The site on this GIY-YIG domain-containing protein from Alphaproteobacteria poses a problem of mixed chemistry. A binder has to cover a phenylalanine and a leucine displayed on a helix while also accommodating their polar surroundings, which include a loop asparagine and side chains of both charges.

Target sequence: MKREDRKAAVAAYKKREIATGIYAVRCIPTGAVWVGQAPDLSTIQTRLWFTLRLGNNTHRSLQDAWLAHGAEAFTFEIVERLEEEDIEYVRERLLQDRLLHWVKKLQATRI

Starting antibody Fv: VH: QVQLQESGPGLVKPSETLSLTCTVSGGSGSISDYHWTWIRQSPGKGLEWIGHIAVGGRTFYNPSLKSRLTISIDTSKTQFSLKLSSVTAADTAIYYCVRANEEESSFIWGQGTMVTVSS VL: DIQMTQSPSSLSASVGDRVTITCQASQDIDTALNWYQQKPGKAPKLLIYDATTLKTGVPSRFSGSGSGTDFTFTISSLQPEDIATYFCQHIYTKYVAFGGGTKVEIK

Backbone model:
Amino acid sequence: MKREDRKAAVAAYKKREIATGIYAVRCIPTGAVWVGQAPDLSTIQTRLWFTLRLGNNTHRSLQDAWLAHGAEAFTFEIVERLEEEDIEYVRERLLQDRLLHWVKKLQATRI
Amino acid sequence: QVQLQESGPGLVKPSETLSLTCTVSGGSGSISDYHWTWIRQSPGKGLEWIGHIAVGGRTFYNPSLKSRLTISIDTSKTQFSLKLSSVTAADTAIYYCVRANEEESSFIWGQGTMVTVSS
Amino acid sequence: DIQMTQSPSSLSASVGDRVTITCQASQDIDTALNWYQQKPGKAPKLLIYDATTLKTGVPSRFSGSGSGTDFTFTISSLQPEDIATYFCQHIYTKYVAFGGGTKVEIK
């Protein structure tokens, strides 16, 4: 129990680090939402915030909102983690389908 | 793989304009697809951010230098440039060209070029 | 207009010692803080980004901690090749700034 619990905790941590999925960014004052996909959800916020803070994000509507409202107006959330899929073609198709689902559901801009 | 090389005069007289060029090679895509920064380091002092140009062409300048500073990109020559007017001895420094690396939330630095402001 | 106050400005330690360097931001910068190593005649080299994340290829004896206004950089066991000046940098806004640096020497 104790040794196997420790091994399970380590495995869960490593699996969490590489999780693929869909995320949303919200500008609270305006209610605007942007939705994107990431092959590694553990790093996407850091990468996204890096570009937004520097004024360097390529998605103009998001960058303009960030400059207008400031960093504190924005939230980041993971909206869906995909289960592991060994077949890359199937994984890519699923990711695109889930991205479009969330764009529609949240009335978001795709990023 | 991407290589950044600063070039320009090593010596500039007081009151003149300092002009530096960063030549970019070995990378992919257009120079305008990236975030480019000038940073300087005075002998015996720390690092000072000068300014940067973001994707899309927006520029952001250090307020202490803004009135004397122009930075720009020339896509046809694949060059990133700095002009700093009305220089004094306080502008003597090593000048670095720096590119953002979004994949690692980090920066790629050039080798630096020494600029001395003296009569 | 975020200022970074780094301390100490210099230190001497023996090989194998634990070395600690601190940076304090004048306002909350979340985790938007980087640590660099600079050896004489060289450009700064990134070691740690986002306050705690080790850049690929950097030895595990280097680490960073903190968030908000107070940040710590640690070398768990100082090696001869770690003689350098170390800098913190915030990237919380487009107006980035650096700490004053810490020169690390071996006694």
């Amino acid at each position: 129990m104790k040794r196997e619990d420790r091994k399970a905790a380590v495995a869960a941590y490593k699996k969490r680090e590489i999780a693929t999925g869909i995320y949303a960014v919200r500008c609270i004052p305006t209610g605007a939402v942007w939705v994107g996909q990431a092959p590694d959800l553990s790093t996407i916020q850091t990468r996204l915030w890096f570009t937004l803070r520097l004024g360097n994000n390529t998605h103009r509507s998001l960058q303009d909102a960030w400059l207008a409202h400031g960093a504190e107006a924005f939230t980041f959330e993971i909206v869906e983690r995909l289960e592991e899929e060994d077949i890359e073609y199937v994984r890519e198709r699923l990711l695109q389908d889930r991205l479009l689902h969330w764009v529609k559901k949240l009335q978001a801009t795709r990023i | 793989q991407v290589q950044l090389q600063e070039s320009g005069p090593g010596l500039v007289k007081p009151s003149e304009t300092l002009s530096l060029t960063c030549t970019v090679s070995g990378g992919s895509g257009s120079i305008s697809d990236y975030h480019w920064t000038w940073i300087r380091q005075s002998p015996g002092k720390g690092l000072e951010w000068i300014g940067h140009i973001a994707v899309g062409g927006r520029t952001f300048y250090n307020p202490s230098l803004k009135s004397r500073l122009t930075i720009s990109i020339d896509t046809s020559k694949t060059q990133f440039s700095l002009k700093l007017s009305s220089v004094t001895a306080a502008d003597t420094a090593i000048y670095y060209c720096v590119r953002a690396n979004e994949e690692e939330s980090s920066f790629i630095w050039g080798q630096g070029t020494m600029v001395t402001v003296s009569s | 207009d975020i200022q970074m106050t780094q301390s100490p400005s210099s230190l001497s330690a023996s090989v194998g010692d634990r070395v600690t360097i601190t940076c304090q931001a004048s306002q909350d910068i979340d985790t938007a803080l980087n640590w660099y190593q600079q050896k004489p005649g060289k450009a700064p080299k990134l070691l740690i980004y986002d306050a705690t994340t080790l850049k690929t290829g950097v030895p595990s004896r280097f680490s960073g901690s903190g968030s908000g206004t107070d940040f710590t950089f640690t070398i768990s066991s100082l090696q001869p090749e770690d003689i350098a000046t170390y800098f913190c940098q915030h990237i919380y806004t487009k107006y980035v700034a650096f700490g004053g640096g810490t020169k690390v020497e071996i006694k």

All structures and outcomes described here are computational predictions about the interface, not measurements. Binder residues carry H: or L: for the heavy or light chain and are numbered sequentially along each, while target residues have no prefix.

At the start, CDR-H3 lies against Phe50, CDR-H1 and CDR-H2 meet the stretch from Leu54 to Asn56, and the light chain surrounds Arg53. Salt bridges join L:Asp30 to Arg53 and H:Arg58 to Asp64. Each variant is built on, and compared with, the best design so far, called the incumbent.

## Variant 1: H:Ala100Ile

H:Ala100 in CDR-H3 rests against Phe50. The isoleucine variant is predicted to engage the target about as strongly as the incumbent and is not kept. The larger side chain also reaches Leu54 and Asn56, so there appears to be room here, but little reward for filling it this way.

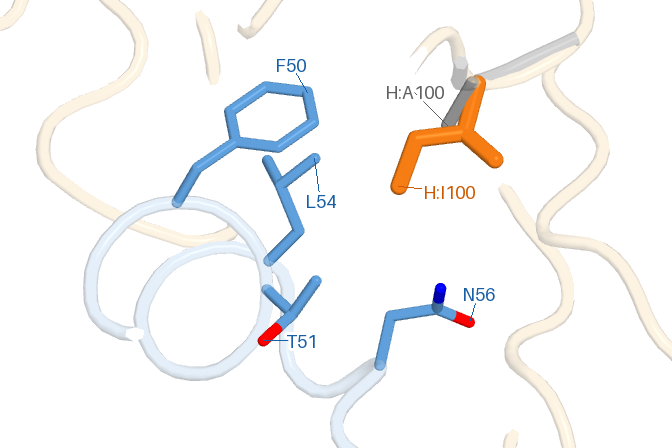
H:Ala100Ile beside Phe50, Thr51, Leu54 and Asn56, with the old side chain gray, the new one orange and target residues blue. Dashes in these pictures mark polar contacts in a single prediction; the text follows the consensus of the predictions, so the two can differ.

## Variant 2: H:Tyr34Phe

H:Tyr34 in CDR-H1 only grazes Asn56. With phenylalanine in its place, expected binding is much the same, and tyrosine stays. The new ring makes no lasting contact with the target, and the lost hydroxyl probably contributes little.

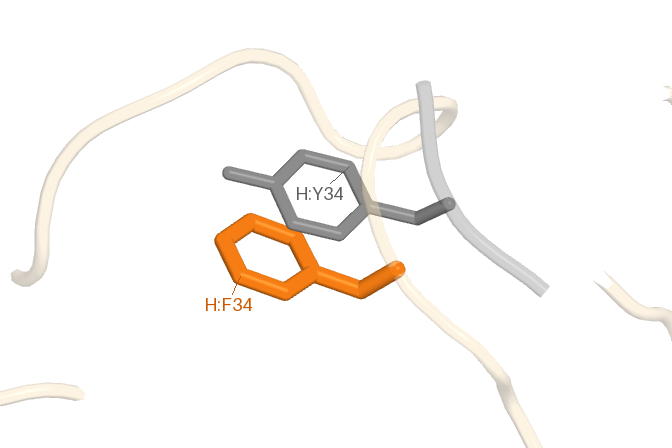
H:Tyr34Phe, with no target residue near enough to draw.

## Variant 3: H:Glu102Met

H:Glu102 in CDR-H3 lies along Phe50 and Thr51 and hydrogen-bonds to Asn56. On replacement with methionine, modelled binding drops sharply, so glutamate remains. The variant cannot be placed reliably on the target, leaving its contacts unknown. Methionine offers similar length without the carboxylate, which suggests that the polar, charged tip matters.

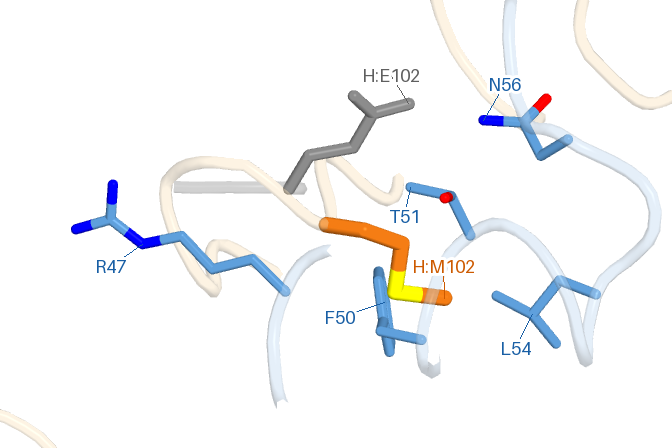
H:Glu102Met laid onto the incumbent's pose, near Arg47, Phe50, Thr51, Leu54 and Asn56.

## Variant 4: H:Ser105Tyr

H:Ser105, also in CDR-H3, sits against Phe50. With tyrosine here, the design ends up binding far worse in the prediction and is set aside. No dependable binding arrangement emerges. A large ring could crowd Phe50, but the loss of something particular to serine could equally be responsible.

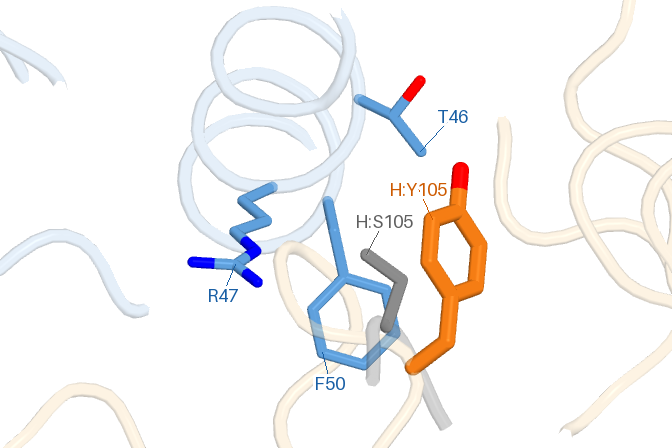
H:Ser105Tyr superimposed on the incumbent's pose, with Thr46, Arg47 and Phe50.

## Variant 5: H:Gly56Phe

H:Gly56 in CDR-H2 has no consistent contact with the target. Replacing it with phenylalanine improves predicted binding, and this variant becomes the incumbent. The ring lies against Thr58 and Arg60, while nearby H:Arg58 gains contact with Gln63. An aromatic face can cover a threonine methyl group and lie along an arginine side chain, so the gain likely comes from extending the interface onto unused surface.

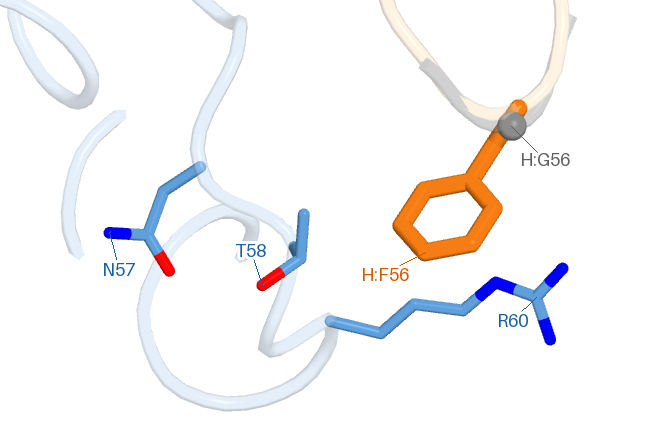
H:Gly56Phe with Asn57, Thr58 and Arg60.

## Variant 6: H:Glu102Gly/H:Ser105Val/L:Asp30Tyr

In the incumbent, H:Glu102 touches Phe50 and Thr51, H:Ser105 touches Phe50, and L:Asp30 in CDR-L1 pairs with Arg53. The combined variant is computed to engage the target far less strongly, and none of it is carried forward. Its position on the target is uncertain. Removing a salt-bridge partner, loosening CDR-H3 with glycine and introducing a branched valine could each do harm, and their effects cannot be separated here.

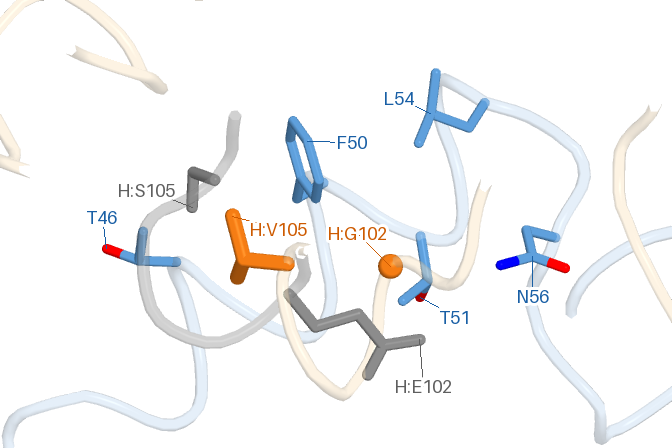
H:Glu102Gly/H:Ser105Val with Thr46, Phe50, Thr51, Leu54 and Asn56.

## Variant 7: H:Ser105Ala

This replacement removes only the hydroxyl from H:Ser105, next to Phe50. With alanine in place, the design is expected to bind far worse, and serine stays. Again there is no trustworthy pose. Bulk alone cannot explain losses with both alanine and tyrosine. A small polar side chain may support the shape of CDR-H3, although serine's target contacts do not reveal how.

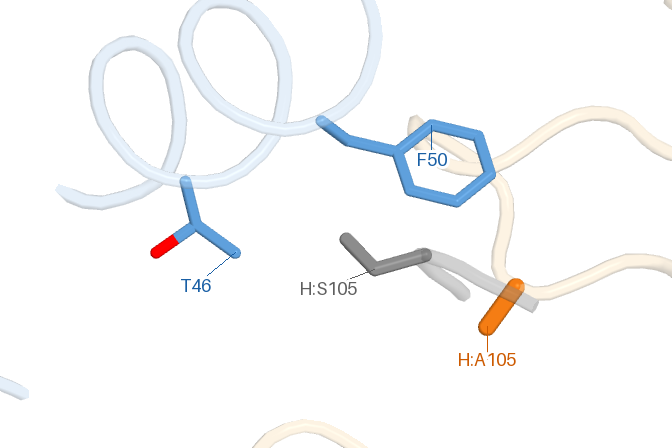
H:Ser105Ala laid onto the incumbent's pose, beside Thr46 and Phe50.

## Variant 8: L:Lys94Pro

L:Lys94 in CDR-L3 touches Leu54 and Leu67 and forms a backbone-to-backbone hydrogen bond with Arg53. With proline, modelled binding rises, and the replacement joins H:Gly56Phe in the incumbent.

Proline keeps only the Leu54 contact. Meanwhile, L:Tyr92 trades Arg53 for Ala71, and L:Ala32 regains its starting contact with Arg53. Proline restricts the backbone and may hold the loop in a shape suited to Leu54, which could outweigh the lost hydrogen bond.

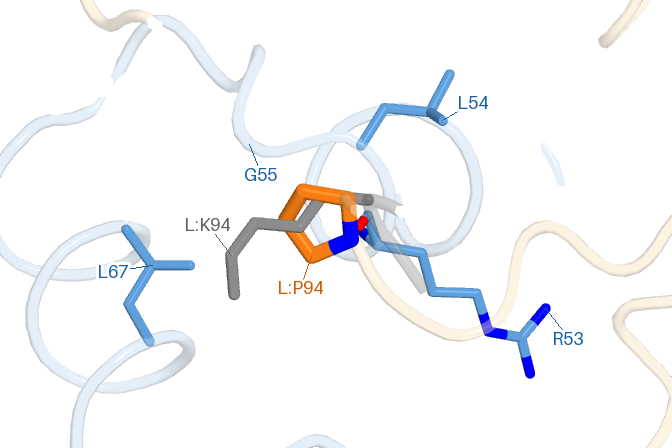
L:Lys94Pro with Arg53, Leu54, Gly55 and Leu67.

## Variant 9: H:His35Gln

H:His35 in CDR-H1 contacts Leu54 and Asn56. The glutamine variant ends up binding about as well as before in the model and is not adopted. It preserves those contacts and adds a hydrogen bond to the Leu54 backbone. That bond may merely repay the cost of taking a polar amide out of water.

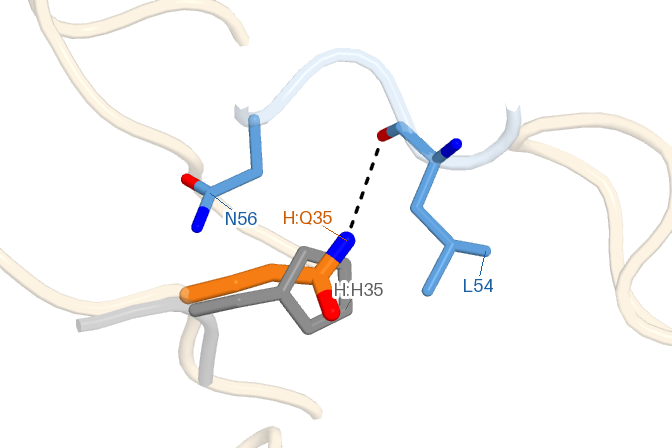
H:His35Gln beside Leu54 and Asn56.

## Variant 10: H:Ser105Ala

H:Ser105, still against Phe50, is again replaced by alanine, now with L:Pro94 present. The change makes predicted binding far worse, and the incumbent stands. Alanine has no stable target contact in the resulting structure. The same loss in two backgrounds strengthens the inference that the serine hydroxyl matters.

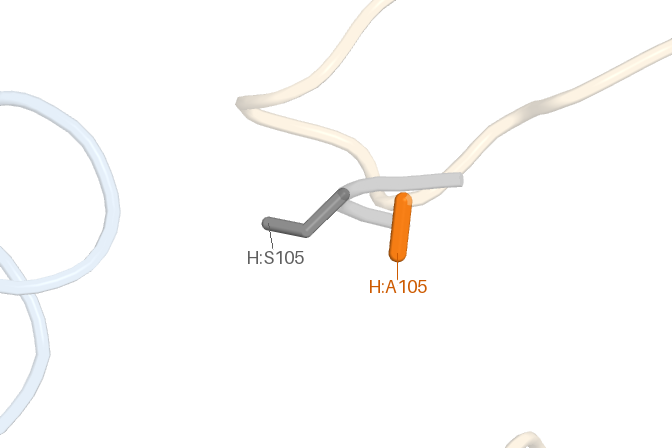
H:Ser105Ala with the incumbent laid onto the variant's pose and no target residue close enough to draw.

## Variant 11: H:Ala54Arg/H:Asn101Leu/L:Asp28His

H:Ala54 in CDR-H2 sits against Asn56, H:Asn101 in CDR-H3 brushes Phe50, and L:Asp28 in CDR-L1 has no regular target partner. This variant is predicted to engage the target far less strongly than the incumbent and is dropped.

The binder takes a different pose. H:Arg54 lies against Lys14 and hydrogen-bonds to its backbone, forms a salt bridge with Glu17, and bonds through its own backbone to Arg81. H:Leu101 just reaches Lys14, and L:His28 stays unengaged. Arginine may be too large for the space beside Asn56, though no variant tests it alone. New polar contacts in a displaced pose need not signal an improvement.

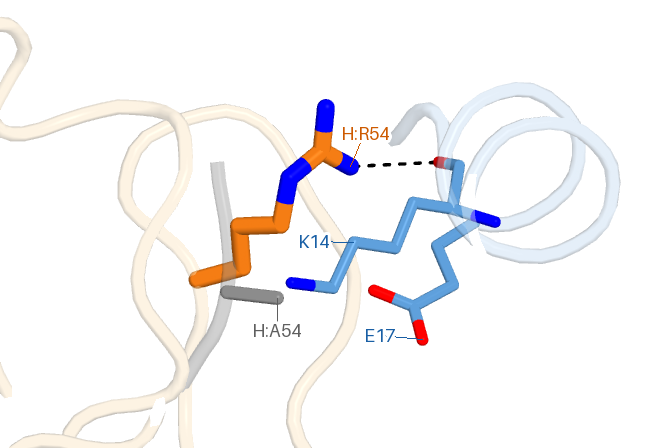
H:Ala54Arg near Lys14 and Glu17, with the incumbent laid onto the variant's pose.

## Variant 12: L:Pro94Ile

L:Pro94 rests on Leu54. With isoleucine in its place, the design is expected to bind worse, so proline is retained. Isoleucine keeps the Leu54 contact and restores the backbone hydrogen bond to Arg53, and L:Tyr92 returns to Arg53. Both lysine and isoleucine make that bond yet trail proline, which points to backbone restraint as the more useful property.

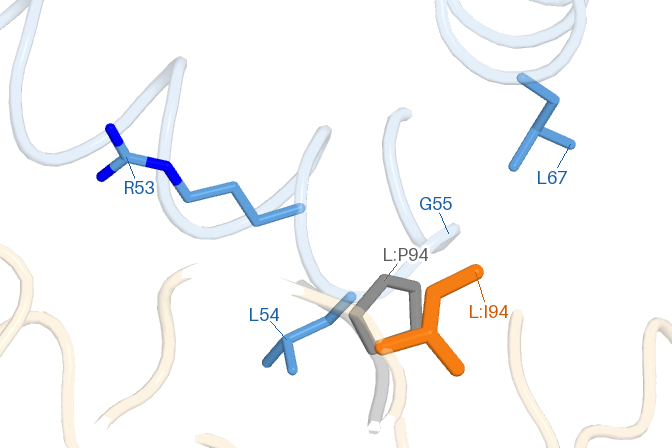
L:Pro94Ile near Arg53, Leu54, Gly55 and Leu67, with the incumbent laid onto the variant's pose.

## Variant 13: L:Ile91Thr

L:Ile91 in CDR-L3 touches Phe50. On replacement with threonine, computed binding holds steady, and the incumbent is unchanged. Threonine still meets Phe50, and L:Tyr92 picks up Arg53. A smaller branched side chain seems sufficient at this edge of the ring.

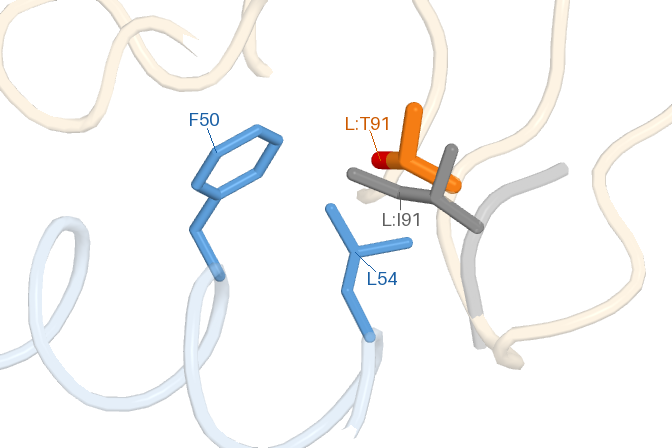
L:Ile91Thr beside Phe50 and Leu54.

## Variant 14: L:Val96Ser

L:Val96 in CDR-L3 makes only glancing contact with Leu54. The serine variant comes out about level in predicted binding and is not kept. Serine has no persistent target contact, suggesting that valine's light touch adds little.

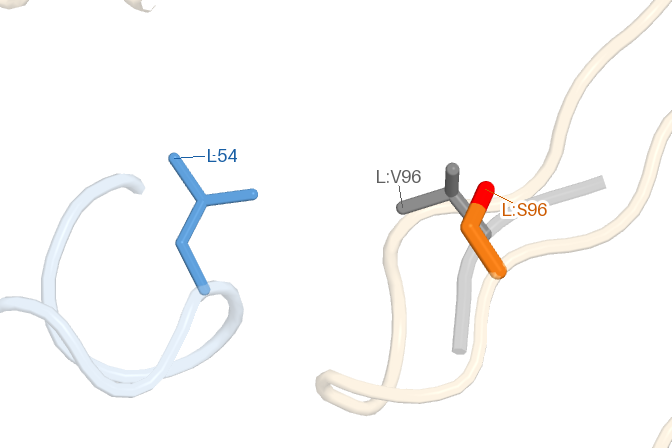
L:Val96Ser near Leu54.

## Variant 15: H:His35Leu/H:Asn101Asp/L:Ile91Thr

H:His35 contacts Leu54 and Asn56, H:Asn101 skims Phe50, and L:Ile91 lies against that same ring. Together, the replacements make the design bind better in the model, and all three enter the incumbent.

Each new residue keeps its predecessor's partners. Elsewhere, the backbone of H:Asp33 gains a hydrogen bond to Asn56, while H:His52 loses its bond to the Leu54 backbone. Leucine may be a better nonpolar match for Leu54, and aspartate may suit the arginine-rich surroundings. L:Ile91Thr is neutral alone, so the gain probably involves the heavy-chain replacements, but neither can be credited individually.

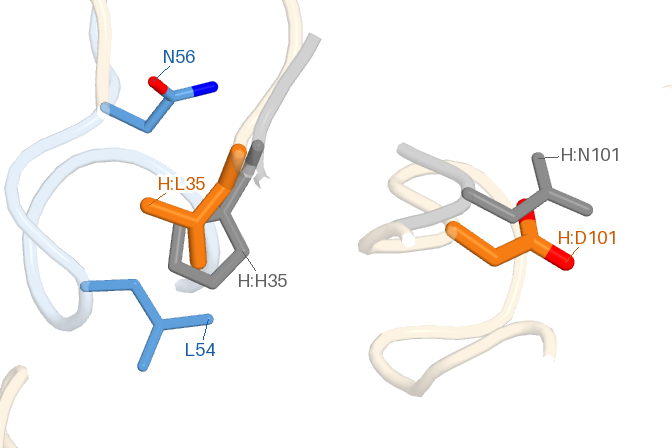
H:His35Leu/H:Asn101Asp with Leu54 and Asn56.

## Variant 16: H:Tyr34His

H:Tyr34 remains at the fringe of Asn56. The histidine variant is predicted to engage the target about as strongly as the incumbent, and tyrosine stays. Histidine likewise only grazes Asn56, and the backbone hydrogen bond from H:Asp33 disappears. That bond is therefore unlikely to be the main source of the preceding gain.

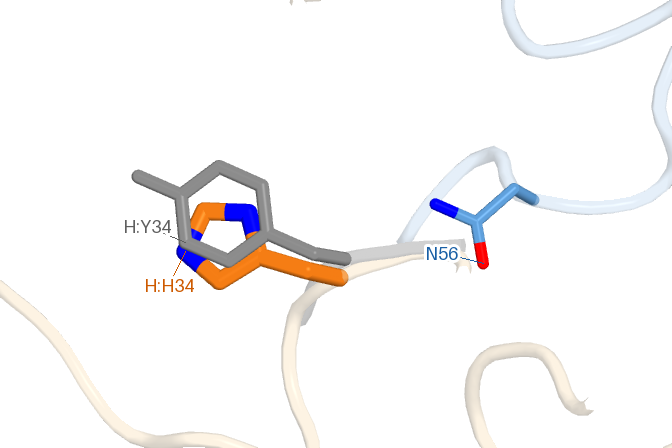
H:Tyr34His near Asn56.

## The resulting design

The best design overall is variant 15, which carries H:His35Leu/H:Gly56Phe/H:Asn101Asp/L:Ile91Thr/L:Lys94Pro. It is predicted to bind far better than the starting Fv, and its interface is modelled with confidence.

Final sequence: VH: QVQLQESGPGLVKPSETLSLTCTVSGGSGSISDYLWTWIRQSPGKGLEWIGHIAVFGRTFYNPSLKSRLTISIDTSKTQFSLKLSSVTAADTAIYYCVRADEEESSFIWGQGTMVTVSS VL: DIQMTQSPSSLSASVGDRVTITCQASQDIDTALNWYQQKPGKAPKLLIYDATTLKTGVPSRFSGSGSGTDFTFTISSLQPEDIATYFCQHTYTPYVAFGGGTKVEIK

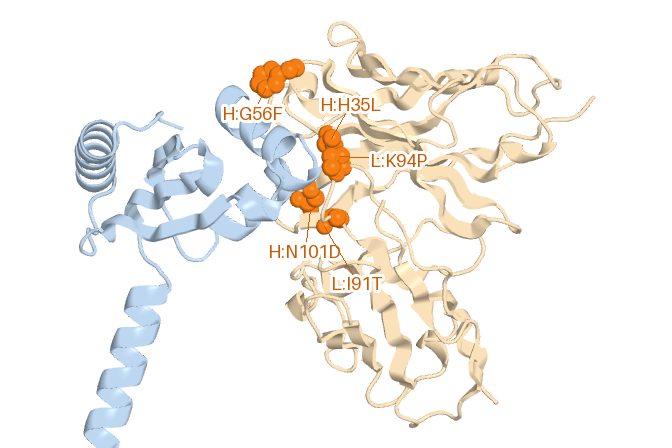
The whole final complex, with the target pale blue, the binder pale orange and side chains that differ from the start as orange spheres.

## What this target wants

The predictions favor close coverage of Phe50 and Leu54. Phe50 is met by H:Ala100, H:Glu102, H:Ser105 and L:Thr91. Of these, the glutamate and the small polar serine appear important to preserve, while the other two positions also accept isoleucine. Leu54 is met by nonpolar side chains at H:Leu35, H:Phe107 and L:Pro94, where rigid proline is preferred to lysine or isoleucine.

Around that center, the models favor an aromatic ring at H:Phe56 to reach Thr58 and Arg60, and they support H:Leu35, H:Asp101 and L:Thr91 as a set. Asn56 keeps small H:Ala54 beside it and a backbone hydrogen bond with H:Val55. The salt bridges from L:Asp30 to Arg53 and H:Arg58 to Asp64 persist, though neither is tested alone, and H:Arg58 also lies close to the like charge of Arg60.

The predictions argue against methionine at H:Glu102, against tyrosine or alanine at H:Ser105 and, less certainly, against a long charged residue at H:Ala54. They show little return from the replacements tried at peripheral H:Tyr34 and L:Val96. An added hydrogen bond is by itself a poor guide here, since the clearest predicted gains seem to come from covering new surface and restraining a contact loop.